# A nanobody against the aromatic face of CspA

Exposed aromatic rings surrounded by charges pose a chemical problem: a binder must cover the rings without leaving nearby charged groups stripped of water and unpaired. Such a site lies on the cold shock-like protein CspA from Pseudomonadota, the target of this nanobody. All structures and effects described here are computed, coming from comparisons of predicted complexes rather than from measurements.

Target sequence: MQTETGIVKWFNNEKGYGFIKPDNGGKDLFAHHSDIIGTGFKSLEENQRVTFVVAEGQKGPQAKSIQAA

Starting nanobody: QVQLVESGGGLVQAGGSLRLSCAVSGRTSSIKSFGWFRQAPGKEREFVAGILRSGGDTYVADSAKGRFTISRDNAKNSVYLQMDSLKPEDTALYYCAADRQNDIEAIMLPDFTDYWGQGTQVTVSS

Modelled complex:
Amino acid sequence: MQTETGIVKWFNNEKGYGFIKPDNGGKDLFAHHSDIIGTGFKSLEENQRVTFVVAEGQKGPQAKSIQAA
Amino acid sequence: QVQLVESGGGLVQAGGSLRLSCAVSGRTSSIKSFGWFRQAPGKEREFVAGILRSGGDTYVADSAKGRFTISRDNAKNSVYLQMDSLKPEDTALYYCAADRQNDIEAIMLPDFTDYWGQGTQVTVSS
């Protein structure tokens, strides 16, 4: 799977989800805390640069294997 | 503490029209988006339309595109769904929803939406 880059549009820490704006200009990607690579409480910050793999999920296109860039 | 109360549902013949209203009350200052969902018996809750509290951004689901129009009146803290050219397939319990995110993509996600009304029944007879 291709690794892509983008910027966190927003992330709601309480609900554990948010959206990522891909650099390539595609549709915003759903991001769930369970798809963030790492240990402990996983969250993202608005405007954080990230890498990810795009997949199709039940909620539309989503980002998986999310890491800080 | 946000309350949403839907009204305007009822029985209508196919091809007819209804206007649903949603009165929003309580601590509404944090709300940034509104939506309408529907749920037919035995089916999952389905997004119908969404609107941002500010600006002109709206989105209507493909099943309702060209037939339903979402609007709002911020002075009255109210959201509306104008439903035209109704079909029996539109029969459902219609819910008003509100969310704190200023993003229509968020209101489209029922599992994450902040506030819900009790629903108003729309029945379209053939």
């Amino acid at each position: 799977m291709q690794t892509e880059t983008g910027i966190v549009k927003w992330f709601n820490n309480e609900k554990g989800y948010g959206f990522i704006k891909p650099d390539n200009g595609g549709k915003d990607l759903f991001a769930h805390h369970s798809d963030i690579i790492g240990t402990g409480f996983k969250s993202l910050e608005e405007n954080q640069r990230v890498t990810f793999v795009v997949a199709e999920g039940q909620k539309g296109p989503q980002a998986k294997s999310i890491q800080a860039a | 503490q946000v309350q949403l109360v839907e009204s305007g549902g009822g029985l209508v013949q196919a091809g007819g029209s209804l206007r649903l209203s949603c009165a929003v009350s309580g601590r509404t200052s944090s709300i940034k988006s509104f939506g309408w969902f529907r749920q037919a018996p035995g089916k999952e809750r389905e997004f119908v339309a969404g609107i941002l509290r500010s600006g002109g951004d709206t989105y209507v689901a493909d099943s309702a595109k060209g037939r339903f129009t979402i609007s709002r009146d911020n002075a009255k803290n109210s959201v509306y769904l104008q439903m035209d050219s109704l079909k029996p397939e539109d029969t459902a319990l219609y819910y008003c929803a509100a969310d704190r995110q200023n993003d229509i993509e968020a209101i489209m996600l029922p599992d994450f939406t902040d506030y819900w009304g009790q629903g108003t029944q729309v029945t379209v007879s053939s």

Numbering runs sequentially along each chain, without an antibody numbering scheme. The target's strands present Trp10, Tyr17, Phe19 and Phe30, with Lys9, Asn12 and His32 alongside and Lys15, Asp28 and Lys59 in loops. The nanobody initially meets them through its CDR3 loop. Every substitution is in the binder, and each design is compared with the parent, the best design up to that point.

## The rings and their lysine rim

Design 1 is p.Asp99Thr + p.Glu105Tyr + p.Ala106Ile + p.Phe112Trp. In the parent, Asp99 forms a salt bridge with target Lys15, Glu105 lies against Phe19, and Ala106 against Trp10. Binder Phe112 contacts Tyr17, Phe30 and Lys59, and makes a backbone hydrogen bond to Lys15. The design is predicted to bind more weakly, and yields no reliable pose. The larger side chains may crowd the rings, but no single substitution can be blamed.

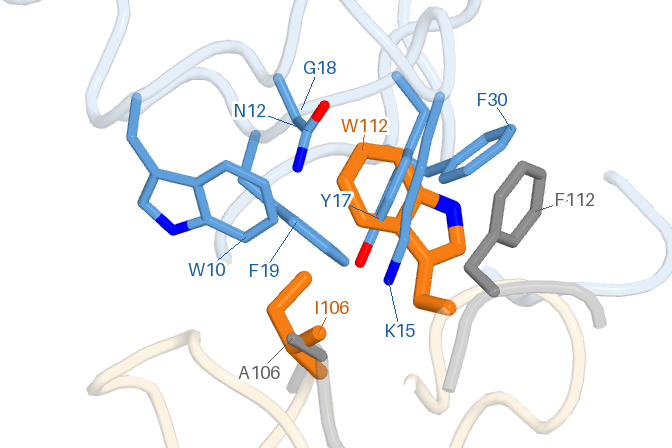
Binder p.Phe112Trp and p.Ala106Ile overlaid on the parent's pose near target Trp10, Tyr17 and Phe30, with old side chains gray, new ones orange and target residues blue. Dashes in these pictures mark polar contacts in a single prediction; only those that persist from model to model count as bonds in the text.

Design 2, p.Gln101Leu + p.Asp103Trp, changes two residues resting on target Trp10. Asp103 also hydrogen-bonds to Trp10 and pairs with Lys9, though it sits near the like-charged Asp28. The combination is predicted to be harmful, with the binder's placement uncertain. Tryptophan cannot replace a carboxylate as the partner of a lysine, which may be the cost.

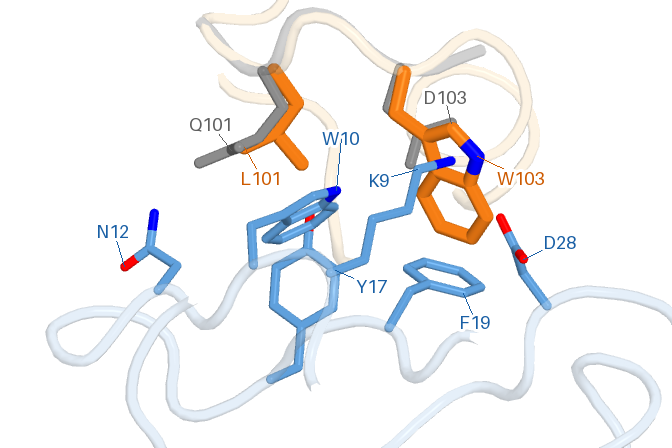
Binder p.Asp103Trp and p.Gln101Leu overlaid on the parent's pose near target Lys9, Trp10 and Asp28.

Design 3 makes only p.Phe112Tyr, adding a hydroxyl to the ring that meets target Tyr17, Phe30 and Lys59. It is predicted to bind more tightly and becomes the parent. Tyr112 keeps the Tyr17 and Phe30 contacts and the backbone bond to Lys15, but leaves Lys59. No new contact explains the gain; perhaps a hydroxyl suits a partly exposed position.

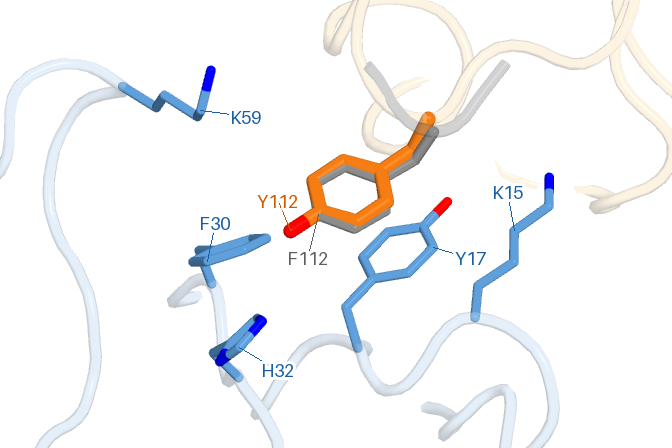
Binder p.Phe112Tyr among target Lys15, Tyr17, Phe30 and Lys59.

## From Lys59 across to Asp28

Design 4 combines p.Asp99Glu + p.Leu109Val + p.Asp111Gly + p.Asp114Glu. Binder Asp99 and Asp114 both pair with target Lys15, Asp111 only grazes Lys59, and Leu109 spans Tyr17, Phe19, Phe30 and Lys59. Binding is predicted to be much weaker, and no dependable complex emerges. Valine may be too short to span the rings, although the longer acids or the flexible glycine could also matter.

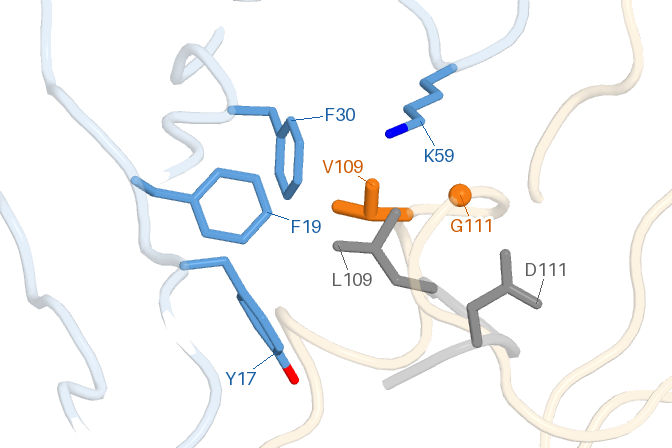
Binder p.Leu109Val and p.Asp111Gly near target Tyr17, Phe19, Phe30 and Lys59.

Design 5 is p.Glu105Leu + p.Asp111Glu. Binder Glu105 lies on target Phe19 with its charge close to Asp28, while Asp111 is at the limit of contact with Lys59. This design is predicted to bind much more tightly, and both substitutions carry forward. Leu105 rests against Phe19 and Asp28 without charge repulsion, and Glu111, a methylene longer than before, forms a salt bridge with Lys59. Both changes make chemical sense, but their shares of the gain cannot be separated.

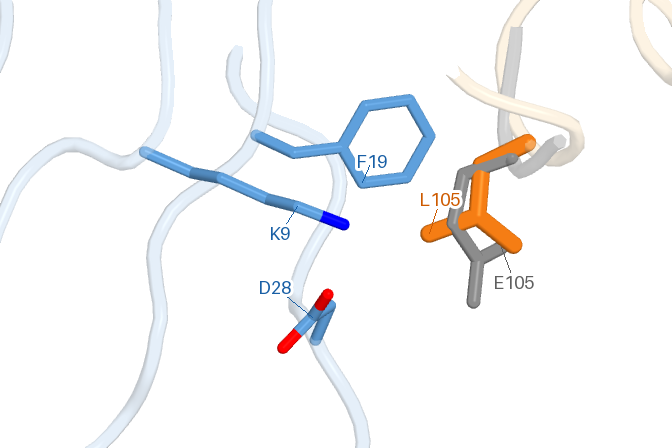
Binder p.Glu105Leu beside target Lys9, Phe19 and Asp28.

Design 6 brings p.Asp103Glu + p.Leu105Lys + p.Leu109Ile + p.Tyr112His. These alter the partner of target Lys9 and Trp10, both leucines on Phe19, and the tyrosine now lying against Lys15, Tyr17 and Phe30. The set is predicted to be very harmful, leaving no credible binding mode. Even conservative swaps change reach and branching, and Lys105 could bring a positive charge near target Lys9; any of these might contribute.

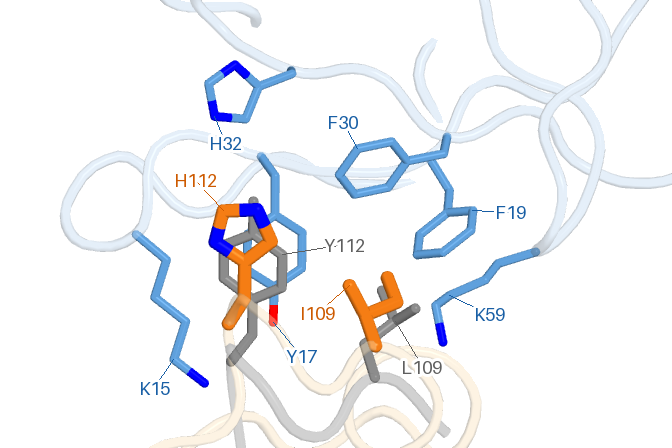
Binder p.Tyr112His and p.Leu109Ile near target Tyr17, Phe19, Phe30 and His32.

## Around Trp10 and Asn12

In design 7, p.Gly55Ser + p.Gln101Glu, the glycine lies in CDR2 with no persistent target contact, and the glutamine rests on target Trp10. Predicted binding is essentially unchanged, so the parent stays. Glu101 keeps Trp10 and adds a hydrogen bond to Asn12, while Ser55 remains out of contact. An exposed hydrogen bond may gain little because it replaces bonds to water.

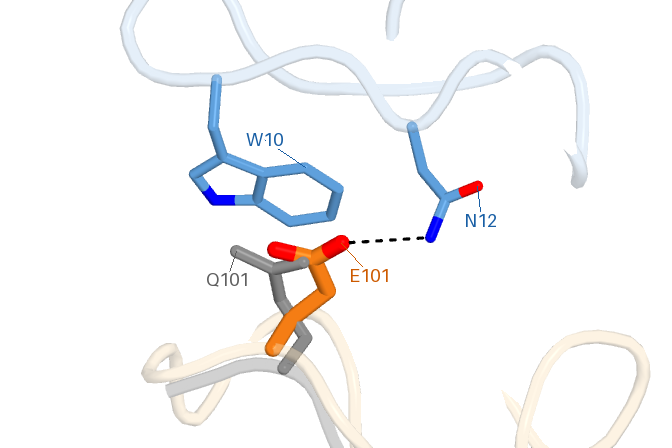
Binder p.Gln101Glu with target Trp10 and Asn12.

Design 8 is p.Asp103Ser + p.Leu105Gln + p.Tyr112Thr + p.Asp114Tyr. It replaces the acids paired with target Lys9 and Lys15, the leucine on Phe19, and the ring on Tyr17 and Phe30. It is predicted to bind far more weakly, without a trustworthy pose. Giving up charge pairing and nonpolar cover together probably removes too much.

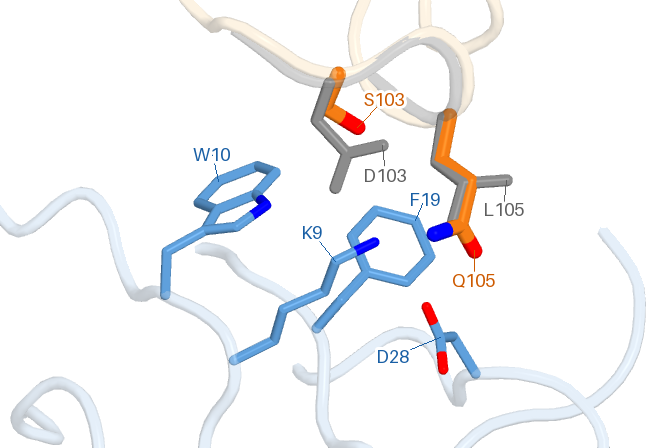
Binder p.Leu105Gln and p.Asp103Ser overlaid on the parent's pose near target Lys9, Trp10, Phe19 and Asp28.

Design 9, p.Gln101Glu + p.Thr113Ile, again changes the glutamine on target Trp10, along with a threonine that has no regular contact. The pair is predicted to be harmless but no help, and is not kept. The Glu101 bond to Asn12 reappears, and Ile113 finds no steady partner.

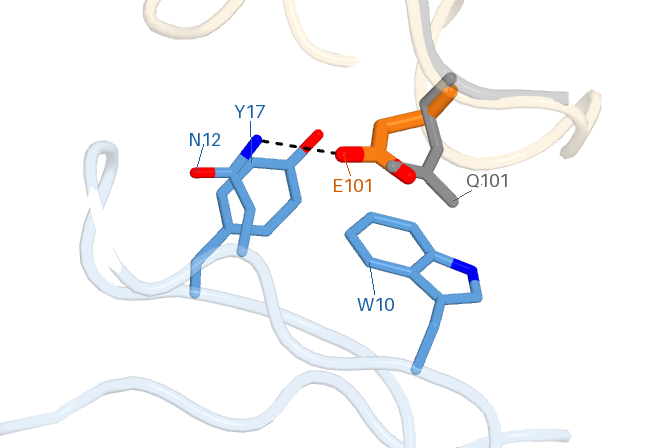
Binder p.Gln101Glu near target Trp10, Asn12 and Tyr17.

Design 10 is p.Gln101Glu + p.Met108Gln + p.Pro110Ala + p.Thr113Ile. Of the old residues, only Gln101 consistently touches the target, at Trp10. Tighter binding is predicted, and all four substitutions enter the parent. The only new contact at these positions is again Glu101 to Asn12, so contacts do not explain the gain. Comparison with design 9 points to Gln108, Ala110 or both, possibly acting through the loop's conformation.

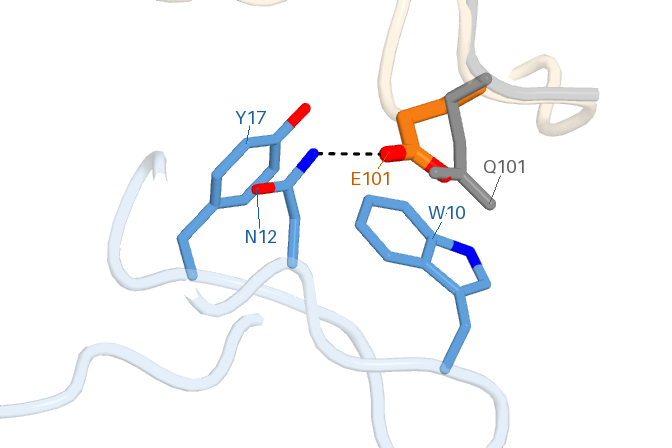
Binder p.Gln101Glu beside target Trp10, Asn12 and Tyr17.

Design 11 reverses a charge with p.Glu101Arg, where the glutamate touches target Trp10 and bonds to Asn12. This lone substitution is predicted to be very harmful, and the complex is no longer modelled with confidence. Since neutral glutamine also serves here, losing the acid is an unlikely explanation. More probably, arginine is too long or is repelled by target Lys15.

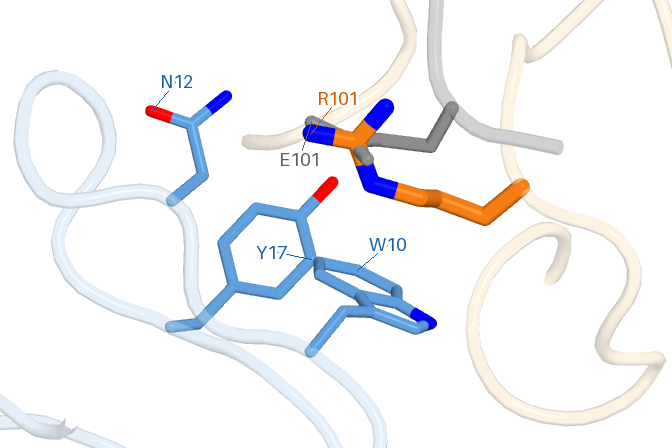
Binder p.Glu101Arg near target Trp10, Asn12 and Tyr17.

## Over Tyr17, Phe19 and Phe30

Design 12 carries p.Arg100Asn + p.Leu109Trp + p.Glu111Asp + p.Tyr112Trp. Binder Arg100 sits near the like-charged target Lys15, Leu109 spans Tyr17, Phe19 and Phe30, Glu111 pairs with Lys59, and Tyr112 contacts Lys15, Tyr17 and Phe30. It is predicted to bind much more weakly.

Here the new contacts can be read. Trp109 keeps Phe30 and Lys59 and reaches Gln62, but abandons Tyr17 and Phe19. Asp111 loses the salt bridge, and Trp112 trades its side-chain contact with Lys15 for His32. Asn100 is clear of Lys15, and binder Asp103 of Asp28, yet this relief apparently cannot offset the losses. A larger side chain need not cover the rings better.

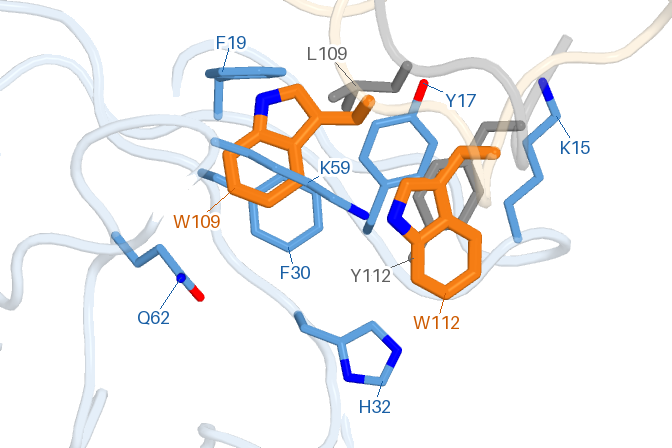
Binder p.Tyr112Trp and p.Leu109Trp among target Tyr17, Phe19, Phe30, His32 and Gln62.

Design 13, p.Asp103Met + p.Tyr112Gln, replaces the acid at target Lys9 and Trp10 and the ring over Tyr17 and Phe30. Predicted binding weakens sharply, and the pose becomes unreliable. Methionine cannot form a salt bridge and glutamine offers no aromatic surface, so either could be responsible.

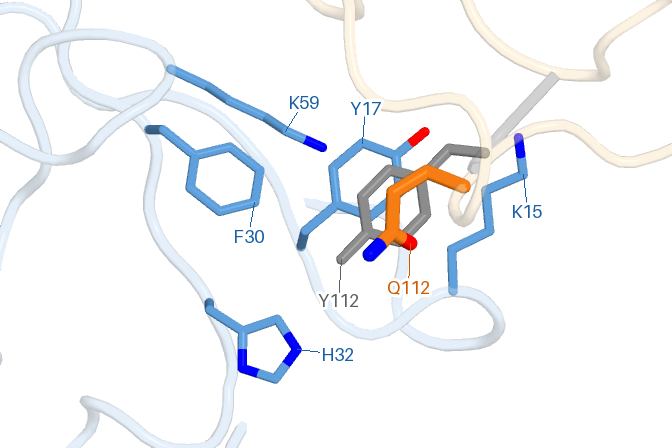
Binder p.Tyr112Gln near target Lys15, Tyr17 and Phe30.

Design 14 is p.Asp99Ser + p.Leu109Val, changing a partner of target Lys15 and the leucine at the center of the rings. The pair is predicted to be very harmful, with no convincing placement. Valine at 109 is shared with design 4, which strengthens the suspicion that it is too short without proving it.

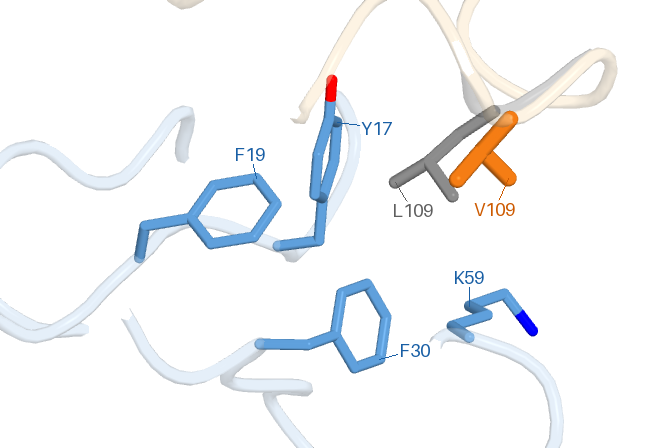
Binder p.Leu109Val overlaid on the parent's pose near target Tyr17, Phe19, Phe30 and Lys59.

## Between Trp10 and Lys15

Design 15, p.Ala106Phe, puts a ring in place of the methyl group against target Trp10. It is predicted to bind far more weakly, and no well-defined complex results. This substitution stands alone, and the likely reading is that alanine already fills the available space.

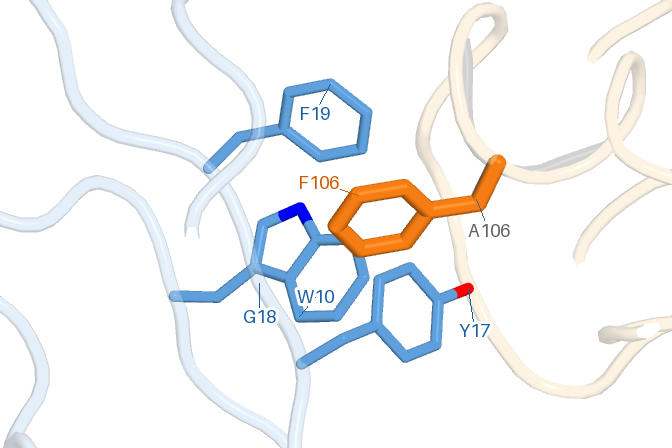
Binder p.Ala106Phe overlaid on the parent's pose near target Trp10, Tyr17, Gly18 and Phe19.

Design 16 is p.Gly55Ser + p.Asp99Leu, changing the noncontacting CDR2 glycine and an aspartate paired with target Lys15. It is predicted to bind more tightly and becomes the parent. Ser55 still has no steady contact, and Leu99 only brushes Lys15 and Tyr17. However, binder Glu101 now forms a salt bridge with Lys15, and Ala106 gains contact with Tyr17.

Removing one acid may let another take over while the loop settles closer. This is the likelier source of the gain, though Ser55 is not excluded. Asp99 is thus dispensable in this setting, so its replacement need not explain designs 1, 4 and 14.

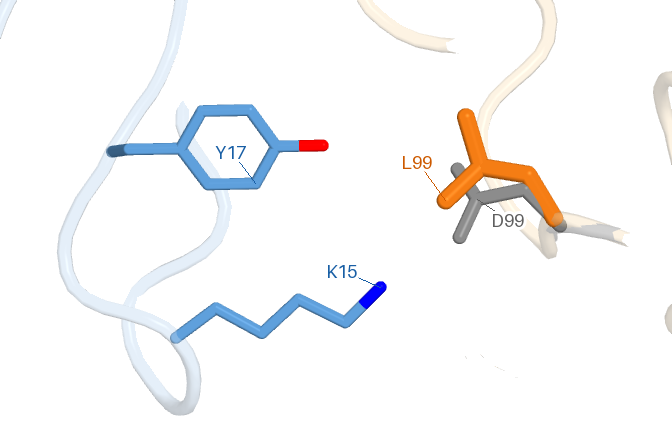
Binder p.Asp99Leu beside target Lys15 and Tyr17.

Design 17, p.Asp103Trp + p.Tyr112Trp, replaces the acid at target Lys9 and Trp10 and the tyrosine on Lys15, Tyr17 and Phe30. The combination is predicted to be very harmful, and its pose is uncertain. Trp112 is compatible with a defined pose in design 12, so suspicion leans toward the loss of Asp103.

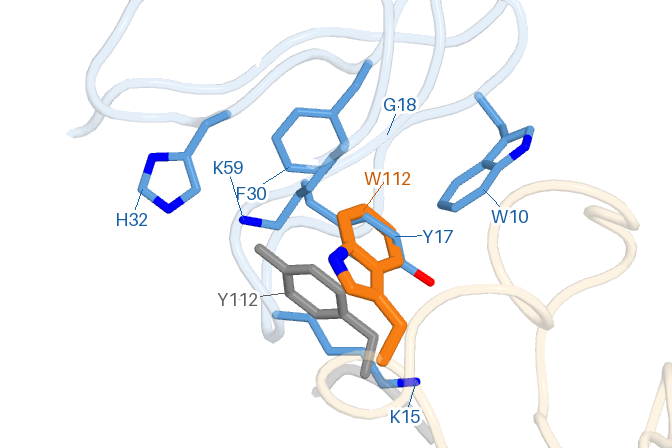
Binder p.Tyr112Trp overlaid on the parent's pose near target Lys15, Tyr17, Phe30 and His32.

Design 18 is p.Ala106Leu + p.Tyr112Gly, enlarging the residue against target Trp10 and Tyr17 and removing the ring against Lys15, Tyr17 and Phe30. Much weaker binding is predicted, without a reliable model of the complex. Crowding at 106 would agree with design 15, and glycine at 112 would probably leave a gap.

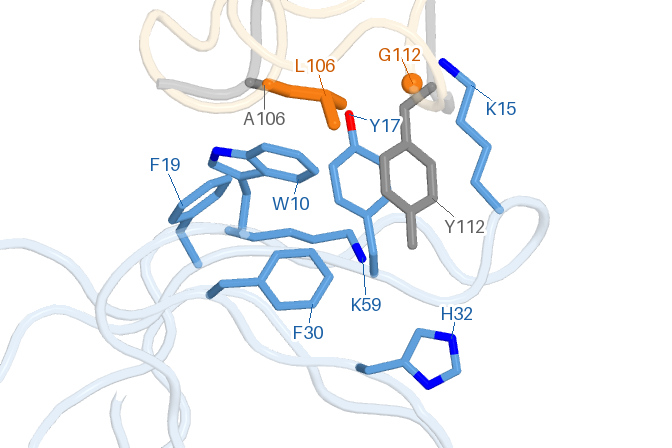
Binder p.Tyr112Gly and p.Ala106Leu overlaid on the parent's pose near target Trp10, Tyr17 and Phe30.

## The whole interface

Design 16 is the best overall. It is predicted to bind much more tightly than the starting nanobody, with a confidently modelled interface. It accumulates p.Gly55Ser + p.Asp99Leu + p.Gln101Glu + p.Glu105Leu + p.Met108Gln + p.Pro110Ala + p.Asp111Glu + p.Phe112Tyr + p.Thr113Ile.

Final nanobody: QVQLVESGGGLVQAGGSLRLSCAVSGRTSSIKSFGWFRQAPGKEREFVAGILRSSGDTYVADSAKGRFTISRDNAKNSVYLQMDSLKPEDTALYYCAALRENDILAIQLAEYIDYWGQGTQVTVSS

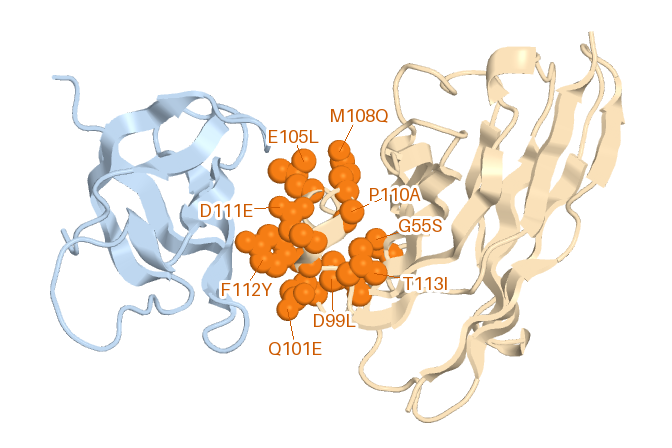
The final complex, with the target pale blue, the binder pale orange and side chains that differ from the start shown as orange spheres.

The predictions favor closely fitted cover for the target's rings. Binder Leu109 spans Tyr17, Phe19 and Phe30, Tyr112 lies on Tyr17 and Phe30, Leu105 covers Phe19, and a small Ala106 fits against Trp10 and Tyr17.

Around this core, they favor acids that reach the target's lysines: Asp103 for Lys9, Glu111 for Lys59, and Glu101 and Asp114 for Lys15. Glu101 also hydrogen-bonds to Asn12 and Tyr17. Like charges remain close between binder Arg100 and target Lys15, and between binder Asp103 and target Asp28, but no design tests removing either pairing alone.

The clearest things to avoid, each predicted from a single substitution, are arginine at 101 and a bulky ring at 106. Combined substitutions argue more tentatively against replacing Asp103 or Leu109, removing or enlarging the ring at 112, placing a charge at 105, and shortening the acid at 111.